Designing a minibinder for a FeoA-like protein

The target was a ferrous iron transporter FeoA-like domain-containing protein from an unclassified Thermococcus.

Target sequence: MPEWKRLLIEDILRLAKEKGEPPKVRDVMEDSKVGEEDVKSAVKEMEELGLANFRDGQILLTDKGEKTAEVIYNYHKTVERLFGHGTAHVFEHMGDRVSYLQRAESARPLEELPEGEEHVLVSMNVENPKVIARLLGVGLSPGSVFRIIRKRKDAIILEVNGRLVIIDGELSKRLFGVRRDEGTASRPA

Starting binder sequence: SIFSDDGEDPKVVSIPGNGDSSAQIDLLFLRMTPRLIKRTEDFNLTAMVRKVLIEWLDDEKENGEGEESEKVISELEDLISFTKEKLKKLSQ

Every structure here was modeled and every binding outcome predicted, with nothing measured.

The first mutant, Lys11→Glu in a binder loop, appeared to impair predicted binding severely. Lys11 had made a backbone hydrogen bond with the target's Leu164, and with glutamate there the complex could not be modeled reliably. Glutamate has the same backbone, so that bond alone did not explain the result. The starting design remained the baseline.

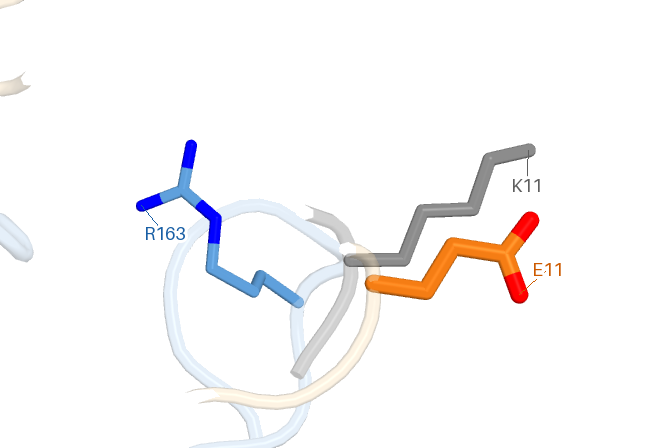
Lys11→Glu near target Arg163, with the old side chain in gray, the new one in orange and the target in blue. Throughout, dashed lines are the polar contacts of just the one model drawn; some don't hold up in repeat predictions, and the text doesn't count them.

Asn18→Ser + Lys84→Phe was a predicted improvement on the baseline. Loop position 18 kept its backbone hydrogen bond to the target's Arg134. In the binder's third helix, Lys84 had rested against target Val34, while phenylalanine also reached Trp4 and Asp38. An aromatic ring plausibly covered this partly nonpolar patch better, though neither replacement was tested alone. Both were carried forward.

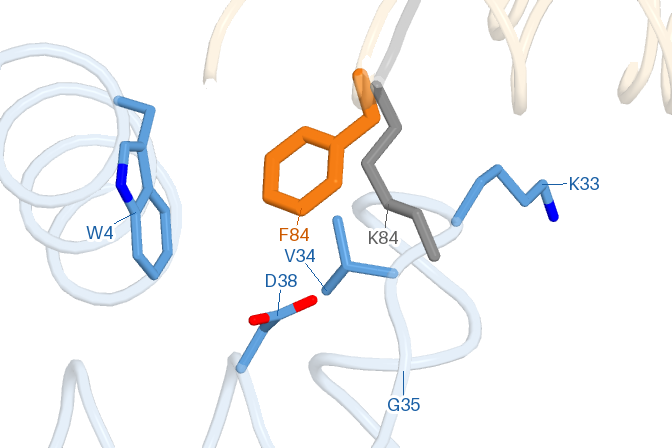
Lys84→Phe among target Trp4, Lys33, Val34 and Asp38.

For modeled binding, Ile15→Gln + Phe29→Tyr was very harmful. On the binder's strand, Ile15 had nestled among target Arg134, Leu135, Val138, Val165 and Ile167 and paired its backbone with Ile166. Glutamine gave all this up and only grazed Asp168, suggesting that a polar amide suited the greasy pocket poorly. Tyr29, in the first helix, added a hydrogen bond to target Arg134, but the pair was dropped.

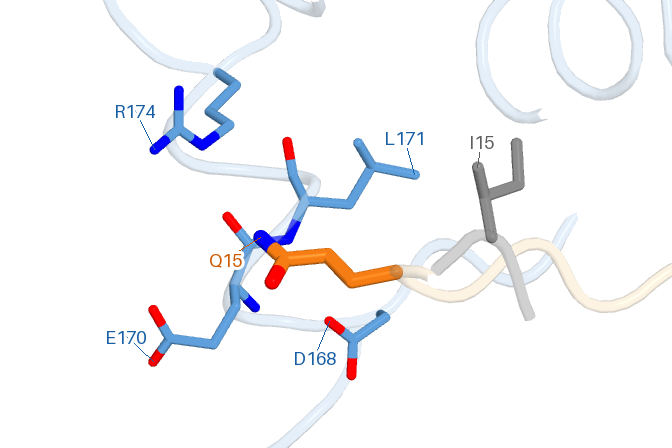
Ile15→Gln with target Asp168, Glu170, Leu171 and Arg174.

With Val13→Gln + Gly17→Tyr, the binder was predicted to hold the target less firmly. Gln13 preserved the strand's backbone bonds to target Leu164 and Ile166 but lost valine's contact with Arg163. In the following loop, Tyr17 reached target Glu170, Leu171 and Arg174, while its neighbors Pro16 and Gly19 lost contacts with target Arg134 and Lys130. The bulky ring may have disturbed the loop. Neither replacement was kept.

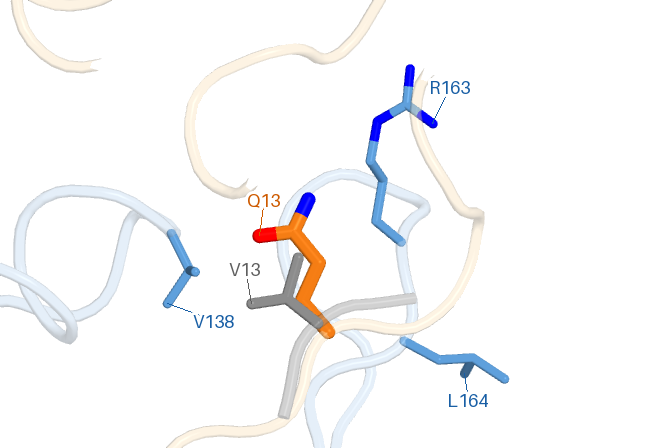
Val13→Gln beside target Val138, Arg163 and Leu164.

Compared with the baseline, the mutant carrying Phe43→Leu + Ile54→Gln showed a large loss of computed affinity. Both positions lay in the binder's second helix, where Phe43 had leaned on target Glu3 and Trp4, and Ile54 on Ser32 and Lys33. Neither new residue held a lasting contact, perhaps because leucine lacked the ring's reach and glutamine the nonpolar surface. The baseline stood.

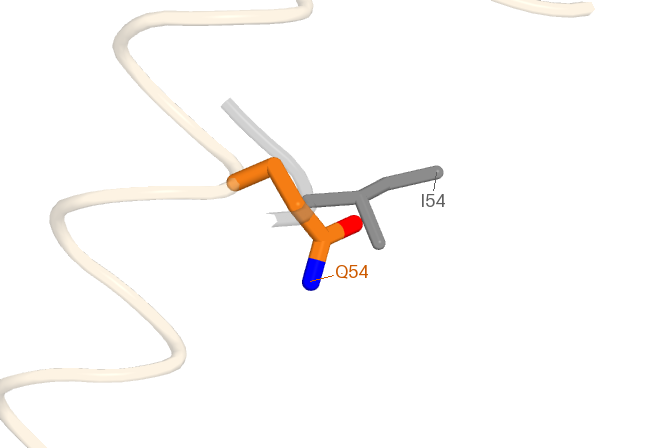
Ile54→Gln on the binder.

The Met32→Ile mutant was predicted to bind better than the baseline. In the first helix, methionine had lain against target Val138, whereas isoleucine only brushed Gly137 and Arg163. However, the binder's Thr33 and Leu36 now settled onto target Gly137. The shorter side chain may have let the helix approach that glycine, which has no side chain to obstruct it. Ile32 joined the baseline.

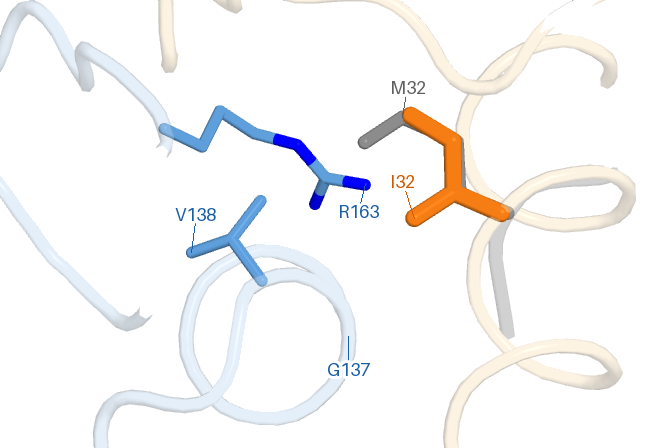
Met32→Ile near target Gly137, Val138 and Arg163.

Glu60→Asp appeared to weaken predicted binding greatly. Glu60, in the second helix, had made only glancing contact with target Lys130, yet shortening it by one carbon left no dependable model of the complex. The contacts did not account for so large an effect, and glutamate stayed.

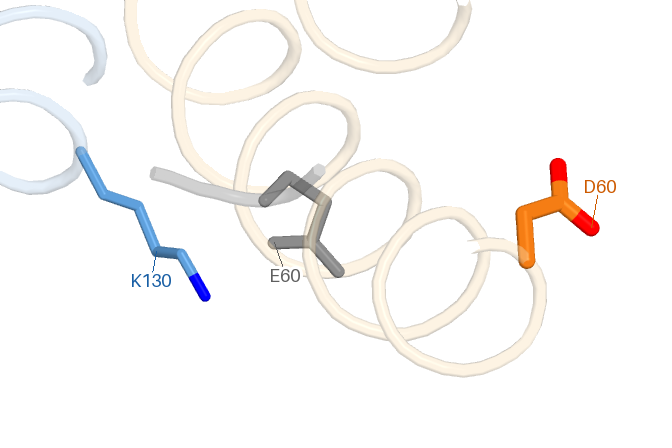
Glu60→Asp with target Lys130.

Arg50→Met was a steep predicted regression from the baseline. From the second helix, arginine had hydrogen-bonded to the backbone of target Ser32 and Lys33. Methionine's side chain cannot donate such bonds, and it met target Phe83 instead, as the binder shifted and its Phe43 left target Glu3 and Trp4. Arginine probably helped hold the helix in position, and it was retained.

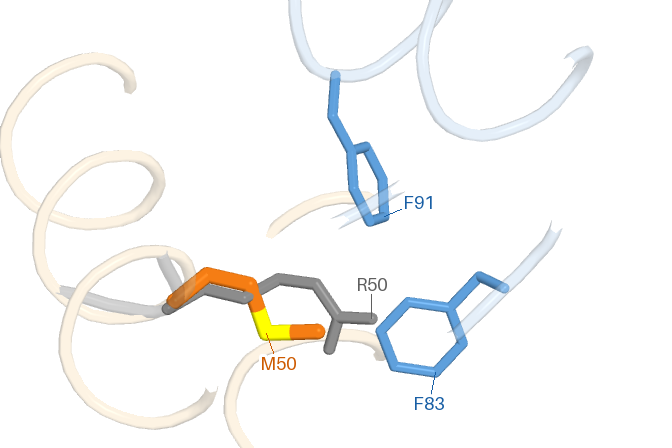
Arg50→Met with target Phe83 and Phe91.

For computed binding, Glu55→Ser + Trp56→Val was highly damaging. In the second helix, serine lost glutamate's hydrogen bonds to target His85 and His89, while valine touched target Pro129 and Lys130 but lost tryptophan's contact with Ala133. The binder's Pro16 and Ser18 also let go of target Arg134. Either smaller side chain may have been too short for its site, and both were discarded.

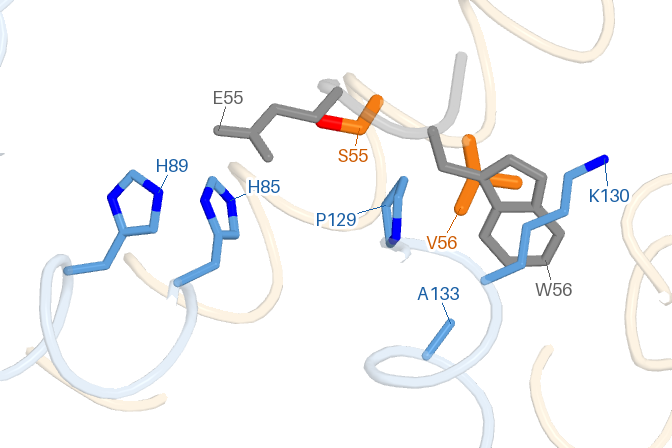
Glu55→Ser + Trp56→Val among target His85, His89, Pro129, Lys130 and Ala133.

With Ser14→Asn + Lys51→Arg, the binder was expected to grip the target more firmly. Strand position 14 only skimmed target Ile166 either way. In the second helix, Lys51 had formed salt bridges with target Asp11 and Glu92. Arginine bridged Asp11 and Asp31 and also bonded to the Asp31 backbone, despite the positive charge of target Arg14 nearby. Its broad guanidinium group, able to engage several partners, was the likelier source of the gain, although it was not tested alone. Both replacements entered the baseline.

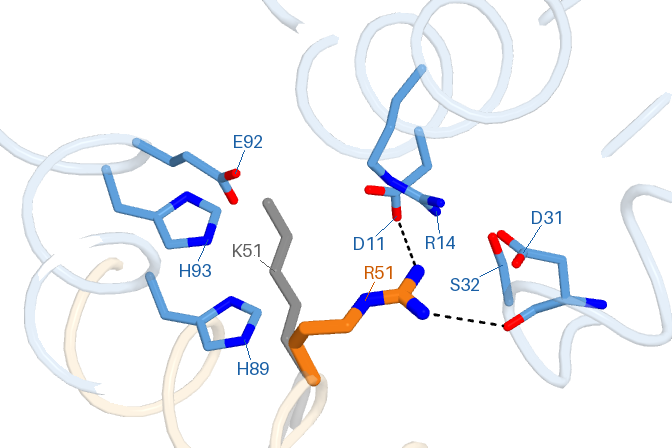
Lys51→Arg among target Asp11, Arg14, Asp31, His89 and Glu92.

Relative to the baseline, the binder carrying Pro10→Val + Lys11→Arg lost predicted affinity. Arg11 kept the backbone bond to target Leu164, but position 10 lost its backbone bond to target Arg163, and the binder's Asp9 lost its salt bridge to the same residue. Proline's rigidity may have kept this loop aligned. The pair was set aside.

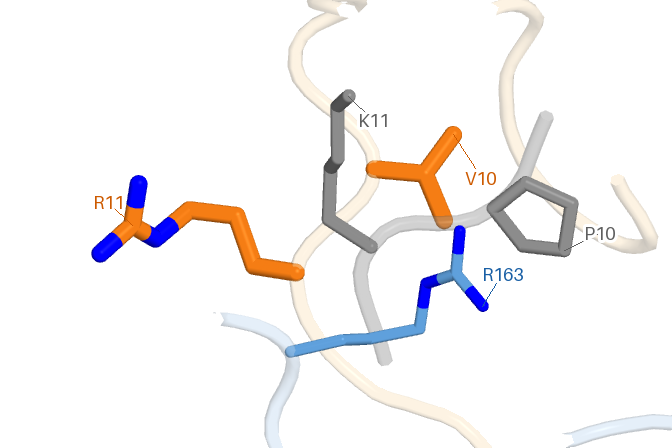
Pro10→Val + Lys11→Arg beside target Arg163.

The Asn44→Asp + Leu45→Tyr mutant was judged about equivalent to the baseline in modeled binding. In the second helix, aspartate lost asparagine's hydrogen bond to the backbone of target His93. Leu45 had scarcely reached target Ser141, whereas tyrosine lay against Ser141 and Leu136 and bonded to the latter's backbone. Loss and gain may have canceled, and the baseline was unchanged.

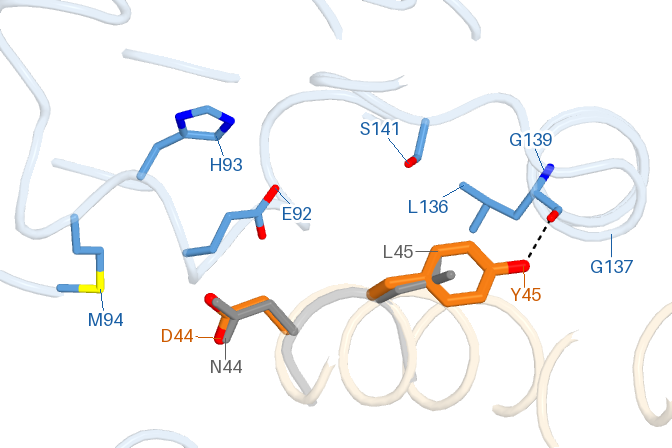
Asn44→Asp + Leu45→Tyr near target His93, Leu136 and Ser141.

Asp26→Ala + Phe84→Pro appeared to impair predicted binding sharply. In the first helix, Asp26 had formed salt bridges with target Lys130 and Arg134, while Phe84 had covered target Trp4, Val34 and Asp38. The mutant could not be placed on the target with any certainty. Alanine removed a complementary charge and proline tends to break helices, so either could have been responsible. Neither was kept.

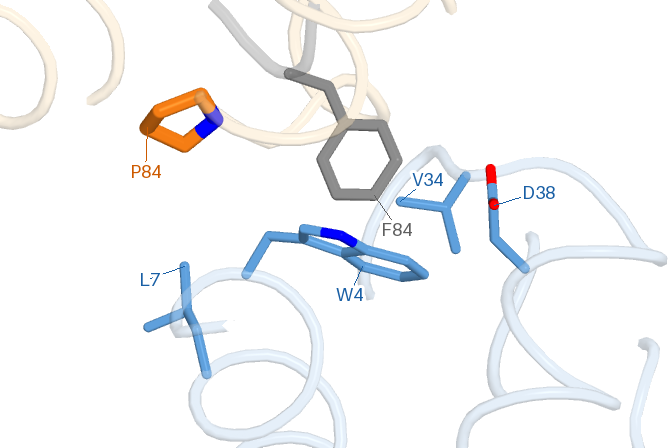
Phe84→Pro with target Trp4, Leu7, Val34 and Asp38.

Arg51→Lys + Trp56→Tyr was a large predicted step back from the baseline. Lysine kept the salt bridge to target Asp11 but lost the bonds to Asp31. Tyrosine still touched target Lys130 and Ala133, yet the binder's Pro16 and Ser18 released target Arg134, as they had in the mutant containing Val56. This hinted that tryptophan supported that loop, though it was never replaced alone. The baseline held.

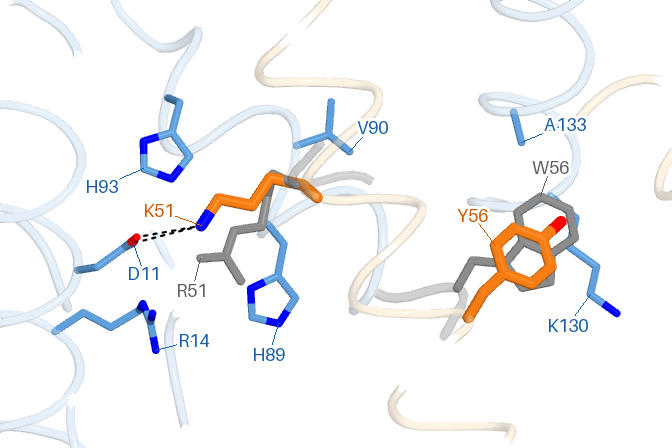
Arg51→Lys + Trp56→Tyr among target Asp11, Arg14, His93, Lys130 and Ala133.

For predicted binding, Pro16→Asp + Asp26→Tyr was strongly detrimental. Loop position 16 traded its contacts with target Arg134 for a place beside target Asp168, where like charges probably repelled. Tyr26 lost the salt bridges to target Lys130 and Arg134 and found no stable partner. Both replacements were rejected.

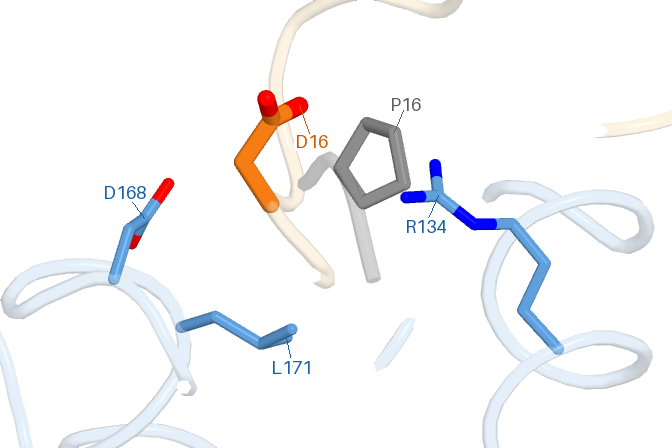
Pro16→Asp with target Arg134, Asp168 and Leu171.

The best design carried Ser14→Asn + Asn18→Ser + Met32→Ile + Lys51→Arg + Lys84→Phe. It was predicted to bind far better than the starting design, and its interface was modeled with confidence.

Final binder sequence: SIFSDDGEDPKVVNIPGSGDSSAQIDLLFLRITPRLIKRTEDFNLTAMVRRVLIEWLDDEKENGEGEESEKVISELEDLISFTFEKLKKLSQ

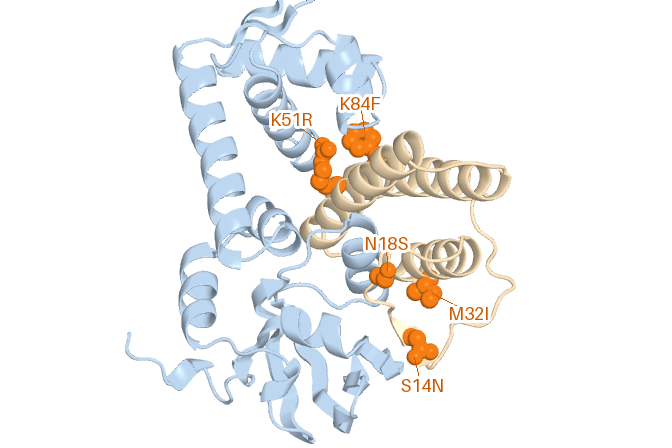
The whole final complex, with the target in pale blue, the binder in pale orange and the side chains that differ from the start as orange spheres.

The predictions favored a binder strand paired with target Leu164 and Ile166, carrying nonpolar Val13 and Ile15 and flanked by Pro10 and Pro16. In the first helix, they favored acidic Asp26 facing target Lys130 and Arg134, and a compact isoleucine at position 32. The second helix did best with Arg50 bonding to the target backbone, Arg51 bridging target Asp11 and Asp31, Glu55 reaching target His85 and His89, and bulky nonpolar Ile54 and Trp56. Aromatic rings at binder positions 43 and 84 suited the patch around target Trp4.

Many of these preferences were inferred from paired replacements, so their individual weights remained uncertain. Taken together, the predictions argued against polar side chains at the binder's nonpolar contacts, smaller residues at its second-helix anchors, an acid beside target Asp168 and proline within the third helix. They also disfavored Lys11→Glu and Glu60→Asp, a reminder that a side chain with little visible contact was not necessarily free to change.